# Covering the Aromatic Face of a Bacterial Cold Shock Domain

The target is a cold shock domain (CSD) protein from bacteria, a fold well known for binding single-stranded nucleic acids. The binder covers a face rich in aromatic residues: Trp7, Tyr14, Phe16, Phe26 and His28 lie on strands. Around them are a charged residue, Lys12, a loop at Ser23 and Asp24, a short helical stretch at Ser30 and Val31, and a second loop, Ser54 to Gly56, that runs into Leu57 and Gln58.

Target sequence: MKGQVKWFNNEKGYGFIHCDNLSDIFVHYSVIKKDGYRSLNEGDIVSFRLIETSKGLQAKDVETLNLTTV

The binder is an 80-residue minibinder. Helix 1 lies near the Lys55 loop, helix 2 crosses the centre, and helix 3 covers Trp7, Lys12 and Tyr14.

Starting design: NEEEERFFRRFRRLQPKVVRLIRERLARRPGGNPSDVERKVQEIMRQAMSIFAFLLDITGDPEEAERRFEDVIEDLVENL

The two are predicted to dock like this:
Amino acid sequence: MKGQVKWFNNEKGYGFIHCDNLSDIFVHYSVIKKDGYRSLNEGDIVSFRLIETSKGLQAKDVETLNLTTV
Amino acid sequence: NEEEERFFRRFRRLQPKVVRLIRERLARRPGGNPSDVERKVQEIMRQAMSIFAFLLDITGDPEEAERRFEDVIEDLVENL
């Protein structure tokens, strides 16, 4: 799935992803796929795997999509 | 099952604080009618449940998960 980082606090290591037609999804740094720094920036486009549980939605394998030009 | 019953029992004890924080935050904003506030409370409560479930899983410690949950919920509410 794709979403956009709503906000992410790099000091605390968590934030939220906005997805169309879904409630915002909590993201902890431990589910971010990165070698080295596990961080996100507001506005980043991410890909992730959505997991439906009896306790709500969770994101796994969160990865920033490569935006090589602005 | 027994693990799920324990989860919901713990989460039920946390719900009053979550509701209070949401309502206090929305009271600082102009324009909410009661049905919009109630809808927002229910939406955020579902998010809160998934957060607590995640924190329990990664910490393995209900007391630590509750402490972290409170911090996350305060940030969530402040960013409404």

All structures and effects here were computed: each effect reflects how a structure prediction model judged the interface, and no experiment has confirmed any of them. Each variant was compared with the baseline, the best design so far, and replaced it only if predicted to bind better.

1. The first variant changed phenylalanine 8 to asparagine and isoleucine 51 to tyrosine. Phe8, on helix 1, only grazed the target's Lys55, while Ile51, mid-helix 2, sat against the target's Phe16 and Phe26. The variant was predicted to bind far worse, and neither new residue could be placed reliably. Tyrosine is much bulkier than isoleucine and may not have fitted, though the edits were not separated.

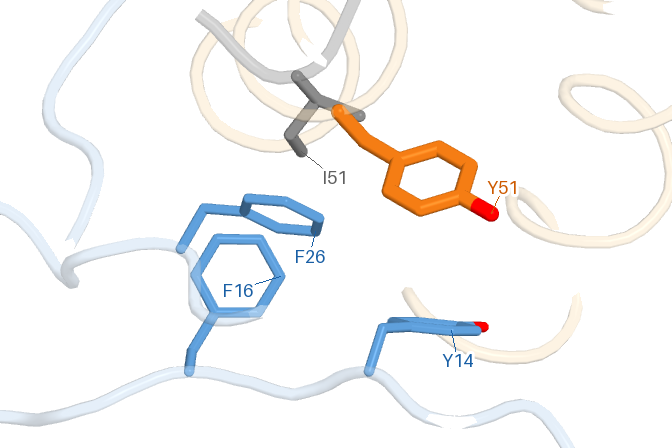
Isoleucine 51 to tyrosine near the target's Tyr14, Phe16 and Phe26, with the old side chain in gray, the new one in orange and target residues in blue. Throughout, dashed lines are the polar contacts of just the one model drawn; the text counts only contacts that most of the models share.

2. Next came phenylalanine 7 to leucine and phenylalanine 54 to leucine. Phe7 lay on the target's Lys55; Phe54, on helix 2, touched the target's Phe26, His28 and Val31. This variant was predicted to bind worse. Leu7 kept its contact, but Leu54 held only Phe26, perhaps because leucine is smaller and lacks an aromatic ring.

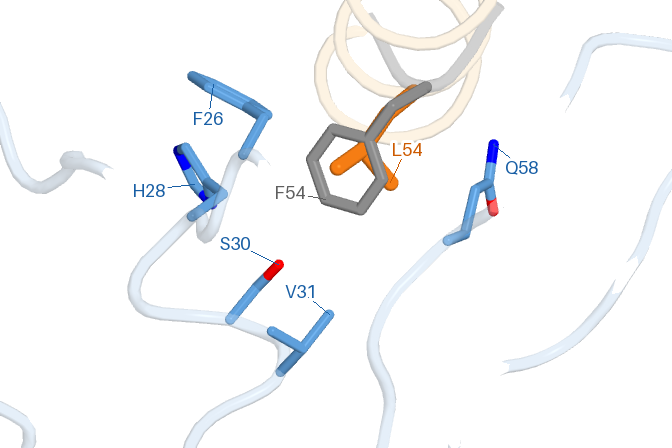
Phenylalanine 54 to leucine, with the target's Phe26, His28, Ser30, Val31 and Gln58.

3. Here serine 50 became aspartate and asparagine 79 became leucine. Ser50 bonded backbone to backbone with the target's Lys55 and touched Gly56; Asn79, on helix 3, lay against the target's Trp7. The prediction was again for worse binding. Asp50 gained a side-chain hydrogen bond to the backbone of Leu57, and its own backbone bonded to Gln58. Leu79 still met Trp7, but binder Gln47 lost its contacts with Ser23 and Asp24. That loss may have outweighed the gains.

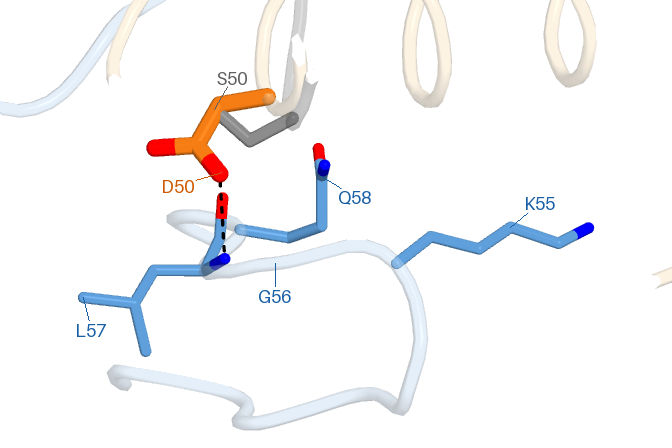
Serine 50 to aspartate beside the target's Lys55, Gly56, Leu57 and Gln58.

4. This variant combined isoleucine 58 to leucine with asparagine 79 to histidine. Ile58, on helix 2, rested on the target's His28, and Asn79 on Trp7. It was predicted to bind better and became the baseline. Both new residues touched the same partners as before, so the contacts alone do not explain the gain. One plausible contribution is histidine's aromatic ring against the indole of Trp7.

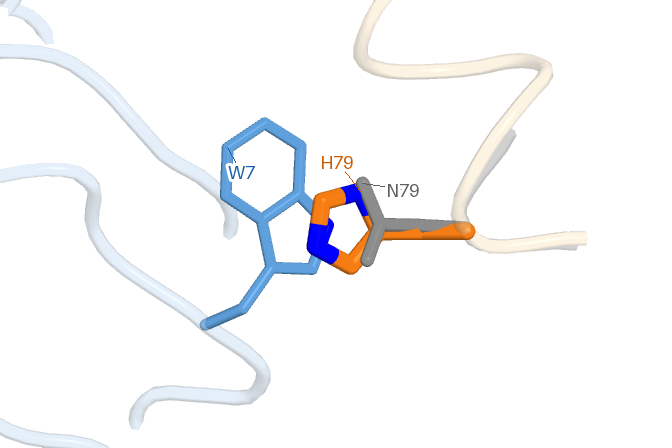
Asparagine 79 to histidine, facing the target's Trp7.

5. Two helix 3 residues were lengthened: valine 72 to methionine and aspartate 75 to glutamate. Val72 touched the target's Tyr14 and Phe26. Asp75 formed a salt bridge with Lys12, hydrogen-bonded to Tyr14 and lay against Trp7. The variant was predicted to bind worse, although Glu75 kept the salt bridge and added a hydrogen bond to Asn9, and Met72 kept both its contacts. The longer side chains may have fitted less well; the contacts do not settle it.

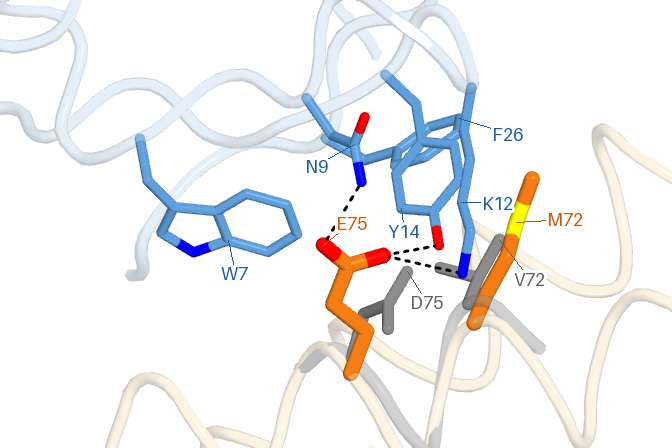
Aspartate 75 to glutamate and valine 72 to methionine, with the target's Trp7, Asn9, Lys12, Tyr14 and Phe26.

6. Phenylalanine 7 was changed to tyrosine and isoleucine 51 to proline. Phe7 still covered Lys55, and Ile51 still met Phe16 and Phe26 of the target. Predicted binding was far worse, even though both replacements touched the same residues as before. Proline lacks the backbone hydrogen that helices use for internal bonding, so a strained helix 2 is the likelier cause.

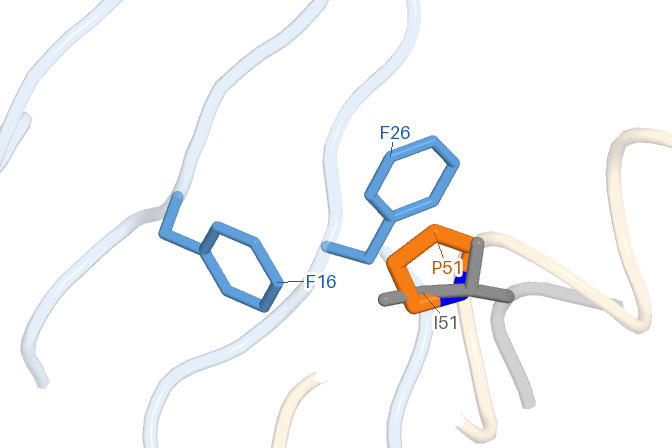
Isoleucine 51 to proline, with the target's Phe16 and Phe26.

7. The edits were phenylalanine 7 to methionine and aspartate 71 to glutamate. Phe7 lay on the target's Lys55, while Asp71, on helix 3, made only slight contact with Tyr14. This variant, too, was predicted to bind worse. Met7 stayed on Lys55, and Glu71 gained a salt bridge with Lys12. That extra bridge may have added little, since Asp75 already paired with Lys12.

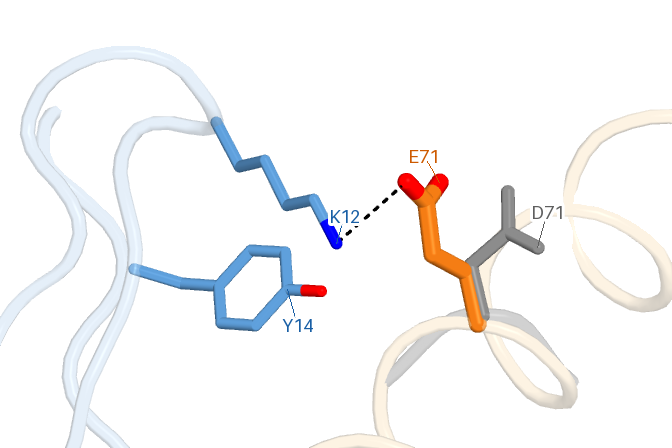
Aspartate 71 to glutamate, near the target's Lys12 and Tyr14.

8. Serine 50 to aspartate was tried again, now with leucine 58 to methionine. Ser50 held the target's Lys55 and Gly56; Leu58 held His28. The variant was predicted to bind about as well as the baseline, which was kept. Asp50 made the same new bonds to Leu57 and Gln58 as before, and Met58 stayed on His28. Gln47 lost its bond to Asp24, so gains and losses may have cancelled.

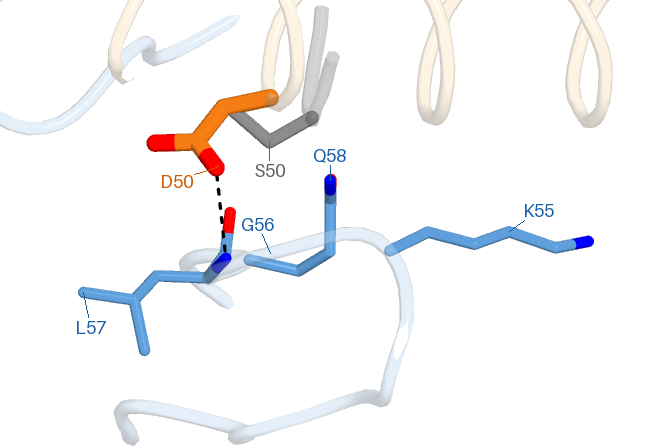
Serine 50 to aspartate in the newer baseline, with the target's Lys55, Gly56, Leu57 and Gln58.

9. Glutamine 47 became asparagine and alanine 53 became threonine, both on helix 2. Gln47 touched the target's Ser23 and hydrogen-bonded to the backbone of Asp24; Ala53 sat on Lys55. Predicted binding was worse. Thr53 kept its contact, but Asn47 made only fleeting ones and lost the hydrogen bond. A polar amide left without a partner is one possible cost.

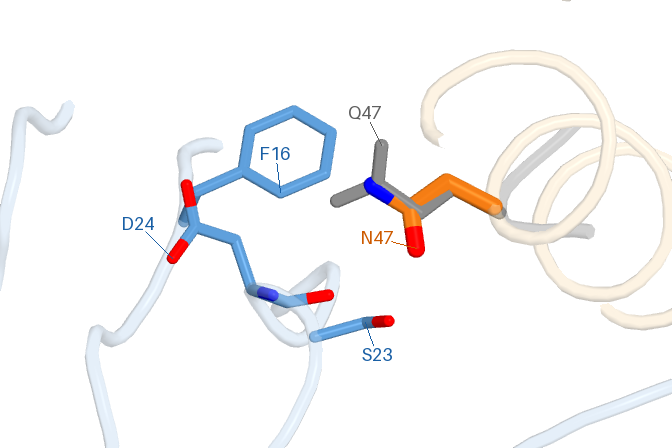
Glutamine 47 to asparagine, with the target's Phe16, Ser23 and Asp24.

10. The same glutamine 47 was changed to alanine, together with isoleucine 51 to threonine. The old residues met Ser23 and Asp24, and Phe16 and Phe26, respectively. This variant was predicted to bind better and became the baseline. Ala47 touched Asp24, and Thr51 kept only Phe26. Elsewhere, binder Glu3 formed a salt bridge with Lys55, Glu4 bonded to Ser54 and Arg46 to Ser23. The smaller side chains may have let these polar contacts form, but the edits' shares are unknown.

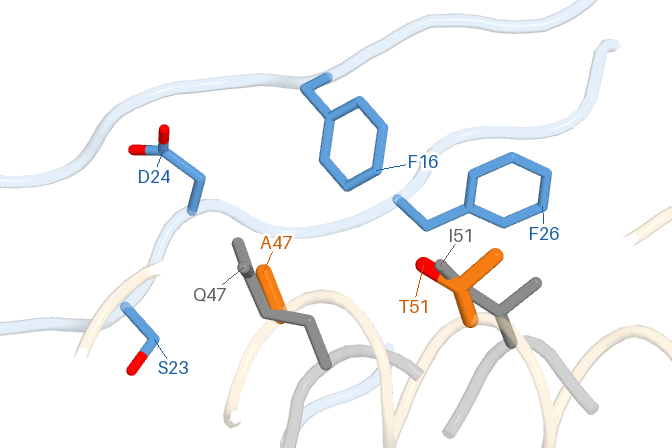
Glutamine 47 to alanine and isoleucine 51 to threonine, with the target's Phe16, Ser23, Asp24 and Phe26.

11. Serine 50 was changed to threonine and alanine 53 to phenylalanine. Ser50 bonded through its backbone to the target's Lys55 and Gln58, and Ala53 lay on Lys55. The variant was predicted to bind far worse. Thr50 added a side-chain bond to the backbone of Lys55, and Phe53 still touched that lysine, but Glu3 lost its salt bridge and Leu55 its contact with Phe26. Phenylalanine's bulk in place of alanine is a likely cause.

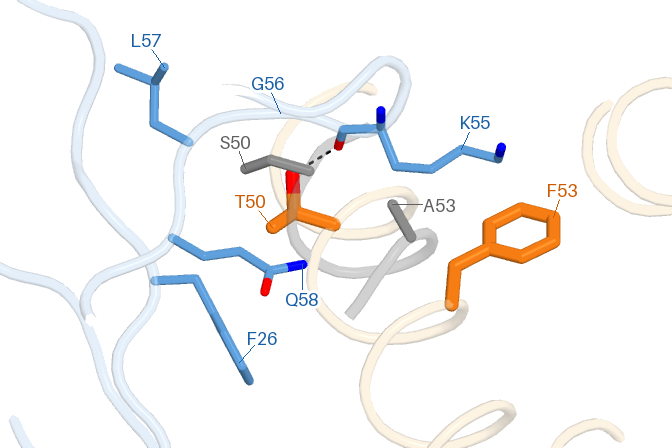
Serine 50 to threonine and alanine 53 to phenylalanine, with the target's Phe26, Lys55, Gly56, Leu57 and Gln58.

12. Asparagine 1 became serine and methionine 49 became arginine. Asn1 had no steady contact with the target; Met49, on helix 2, lay on Lys55. The result was predicted to bind better and became the baseline. Ser1 still touched nothing steadily, whereas Arg49 stayed on Lys55 and hydrogen-bonded to its backbone. That bond, which methionine could not make, probably helped, even though Ser50 lost its own backbone bond to Lys55.

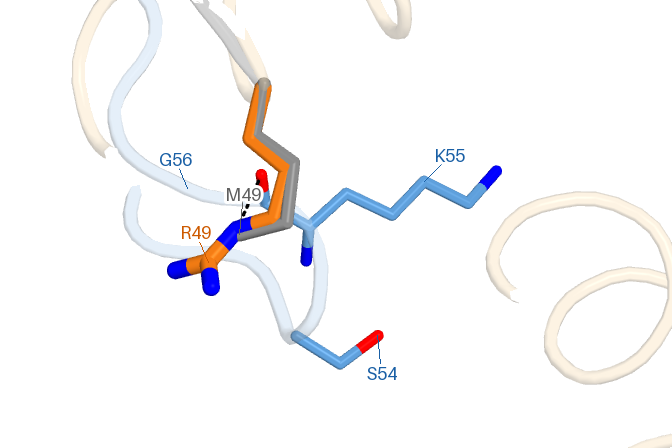
Methionine 49 to arginine, with the target's Ser54, Lys55 and Gly56.

13. On helix 3, aspartate 75 was changed to phenylalanine and histidine 79 to tyrosine. Asp75 paired with Lys12 and bonded to Tyr14, and His79 lay on Trp7. Predicted binding was far worse. Both new rings touched Trp7, and Asp71 took up a salt bridge with Lys12, without making up the difference. Losing the negative charge at position 75 is the likeliest reason.

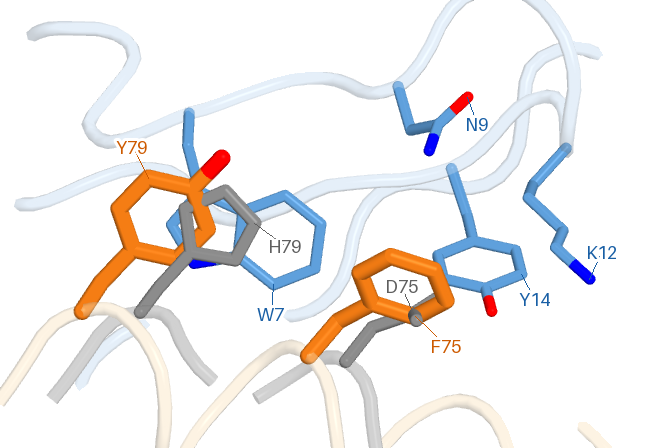
Aspartate 75 to phenylalanine and histidine 79 to tyrosine, with the target's Trp7, Asn9, Lys12 and Tyr14.

14. Aspartate 75 was next changed to asparagine, with phenylalanine 7 to methionine. Asp75 held Lys12, Tyr14 and Trp7, while Phe7 covered Lys55. Again the variant was predicted to bind far worse. Asn75 bonded to Asn9 and Tyr14, but being neutral it could not form the salt bridge. Asp71 again paired with Lys12, and Arg49 lost its hold on Lys55. The missing charge is a likely factor.

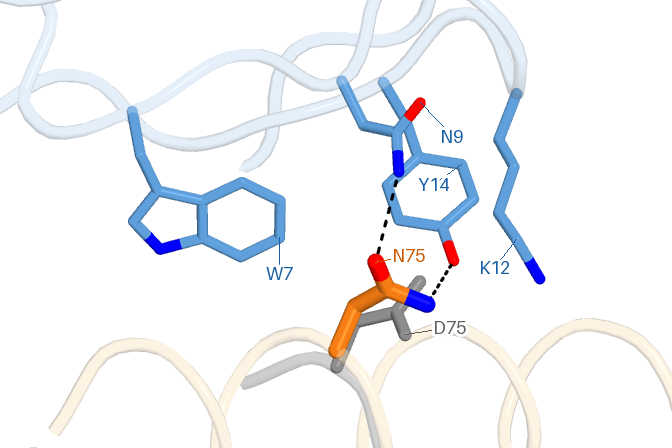
Aspartate 75 to asparagine, with the target's Trp7, Asn9, Lys12 and Tyr14.

15. Phenylalanine 8 became tyrosine and valine 72 became threonine. Phe8 brushed the target's Ser54 and Lys55; Val72 touched Tyr14, Phe16 and Phe26. The variant was predicted to bind worse. Tyr8 gained a side-chain bond to the backbone of Ser54, but Thr72 lost Phe16 and Arg49 moved off Lys55. Threonine is more polar than valine, which may suit this aromatic surface less.

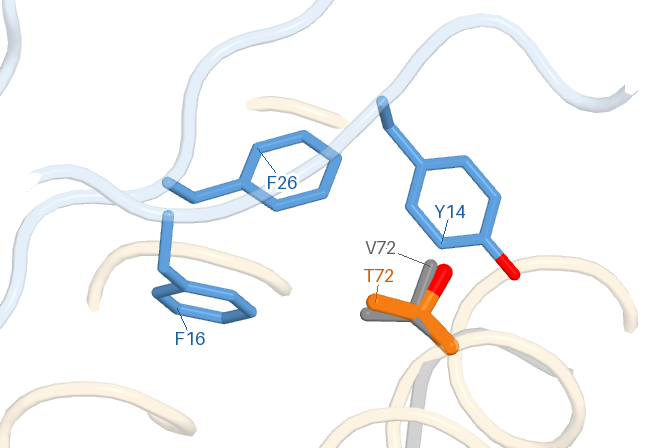
Valine 72 to threonine, with the target's Tyr14, Phe16 and Phe26.

16. This variant carried phenylalanine 54 to tyrosine and leucine 76 to aspartate. Phe54 touched the target's Phe26, His28, Val31 and Gln58, and Leu76, on helix 3, touched Phe16. It was predicted to bind worse. Tyr54 kept every contact and bonded to Ser30; Asp76 formed a salt bridge with Lys6 and a bond to Trp7. A charge where leucine had met Phe16 may have cost more than those bonds returned.

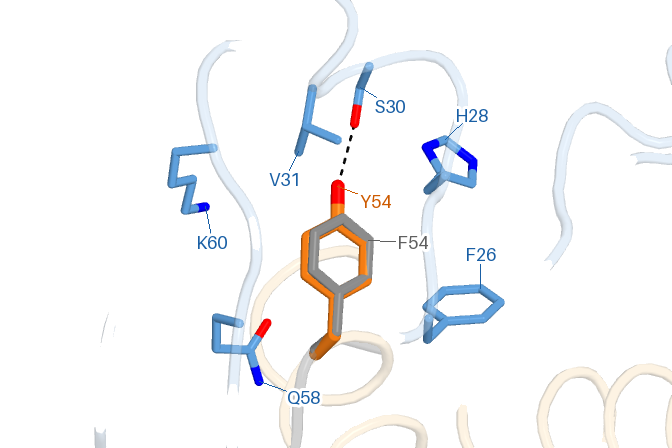
Phenylalanine 54 to tyrosine, with the target's Phe26, His28, Ser30, Val31, Gln58 and Lys60.

17. Glutamate 3 was shortened to aspartate and arginine 49 changed to histidine. Glu3 formed a salt bridge with the target's Lys55, and Arg49 bonded to that residue's backbone. Predicted binding was worse. Asp3 kept its salt bridge, but His49 scarcely reached Lys55 and lost the hydrogen bond, as might be expected of a shorter side chain.

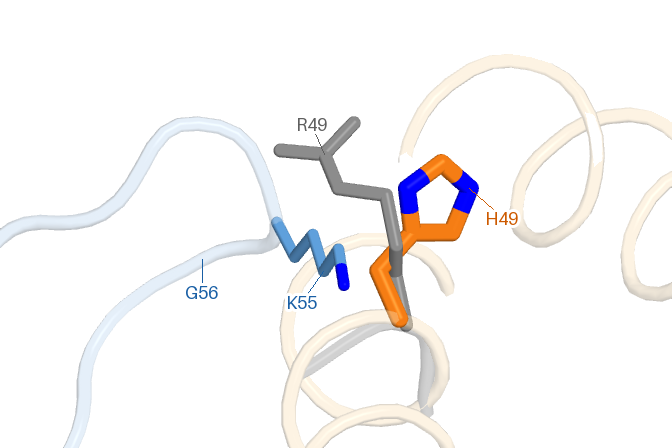
Arginine 49 to histidine, with the target's Lys55 and Gly56.

18. Serine 50 became glycine and glutamate 74 became arginine. Ser50 touched the target's Gly56 and bonded through its backbone to Gln58; Glu74 had no steady contact. The variant was predicted to bind about as well as the baseline, which stayed in place. Gly50 kept the backbone bond, which does not need a side chain, and Arg74 touched nothing steadily.

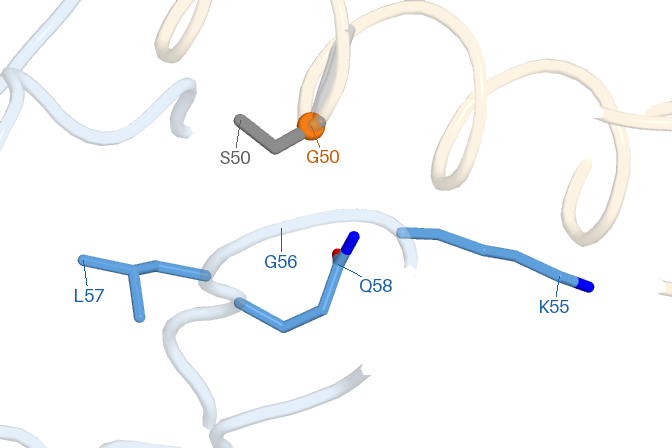
Serine 50 to glycine, with the target's Lys55, Gly56, Leu57 and Gln58.

The overall best was therefore the variant from paragraph 12, predicted to bind far better than the starting design. It carries Ser1, Ala47, Arg49, Thr51, Leu58 and His79.

Final design: SEEEERFFRRFRRLQPKVVRLIRERLARRPGGNPSDVERKVQEIMRAARSTFAFLLDLTGDPEEAERRFEDVIEDLVEHL

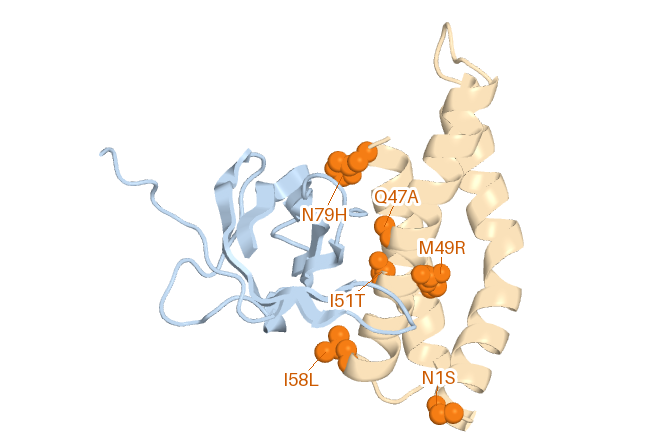
The whole final complex, with the target in pale blue, the binder in pale orange and the side chains that differ from the start as orange spheres.

What this target wants, as far as the predictions go, is a greasy, well-fitted centre with charges placed at its edge. Because every variant carried two edits, these lessons remain tentative. On helix 3, the predictions favor aspartate at 75, facing Lys12 and Tyr14: glutamate did worse, and the uncharged replacements far worse. They also favor valine at 72, leucine at 76 against Phe16, and histidine at 79 against Trp7.

On helix 2, phenylalanine at 54 suits Phe26, His28 and Val31 better than leucine or tyrosine did. Position 51 favored threonine, while tyrosine and proline accompanied large losses. Small alanines are favored at 47 and 53, and arginine at 49, where it can reach the backbone of Lys55. Position 58 accepted leucine or methionine against His28. Position 50 tolerated glycine, and aspartate in one of two settings.

On helix 1, phenylalanine at 7 covers Lys55, and every substitute tried there came with a loss. The predictions advise against bulk at 53, proline within helix 2, and giving up the charge at 75. They also caution against counting contacts: several variants gained hydrogen bonds or salt bridges and were still predicted to bind worse.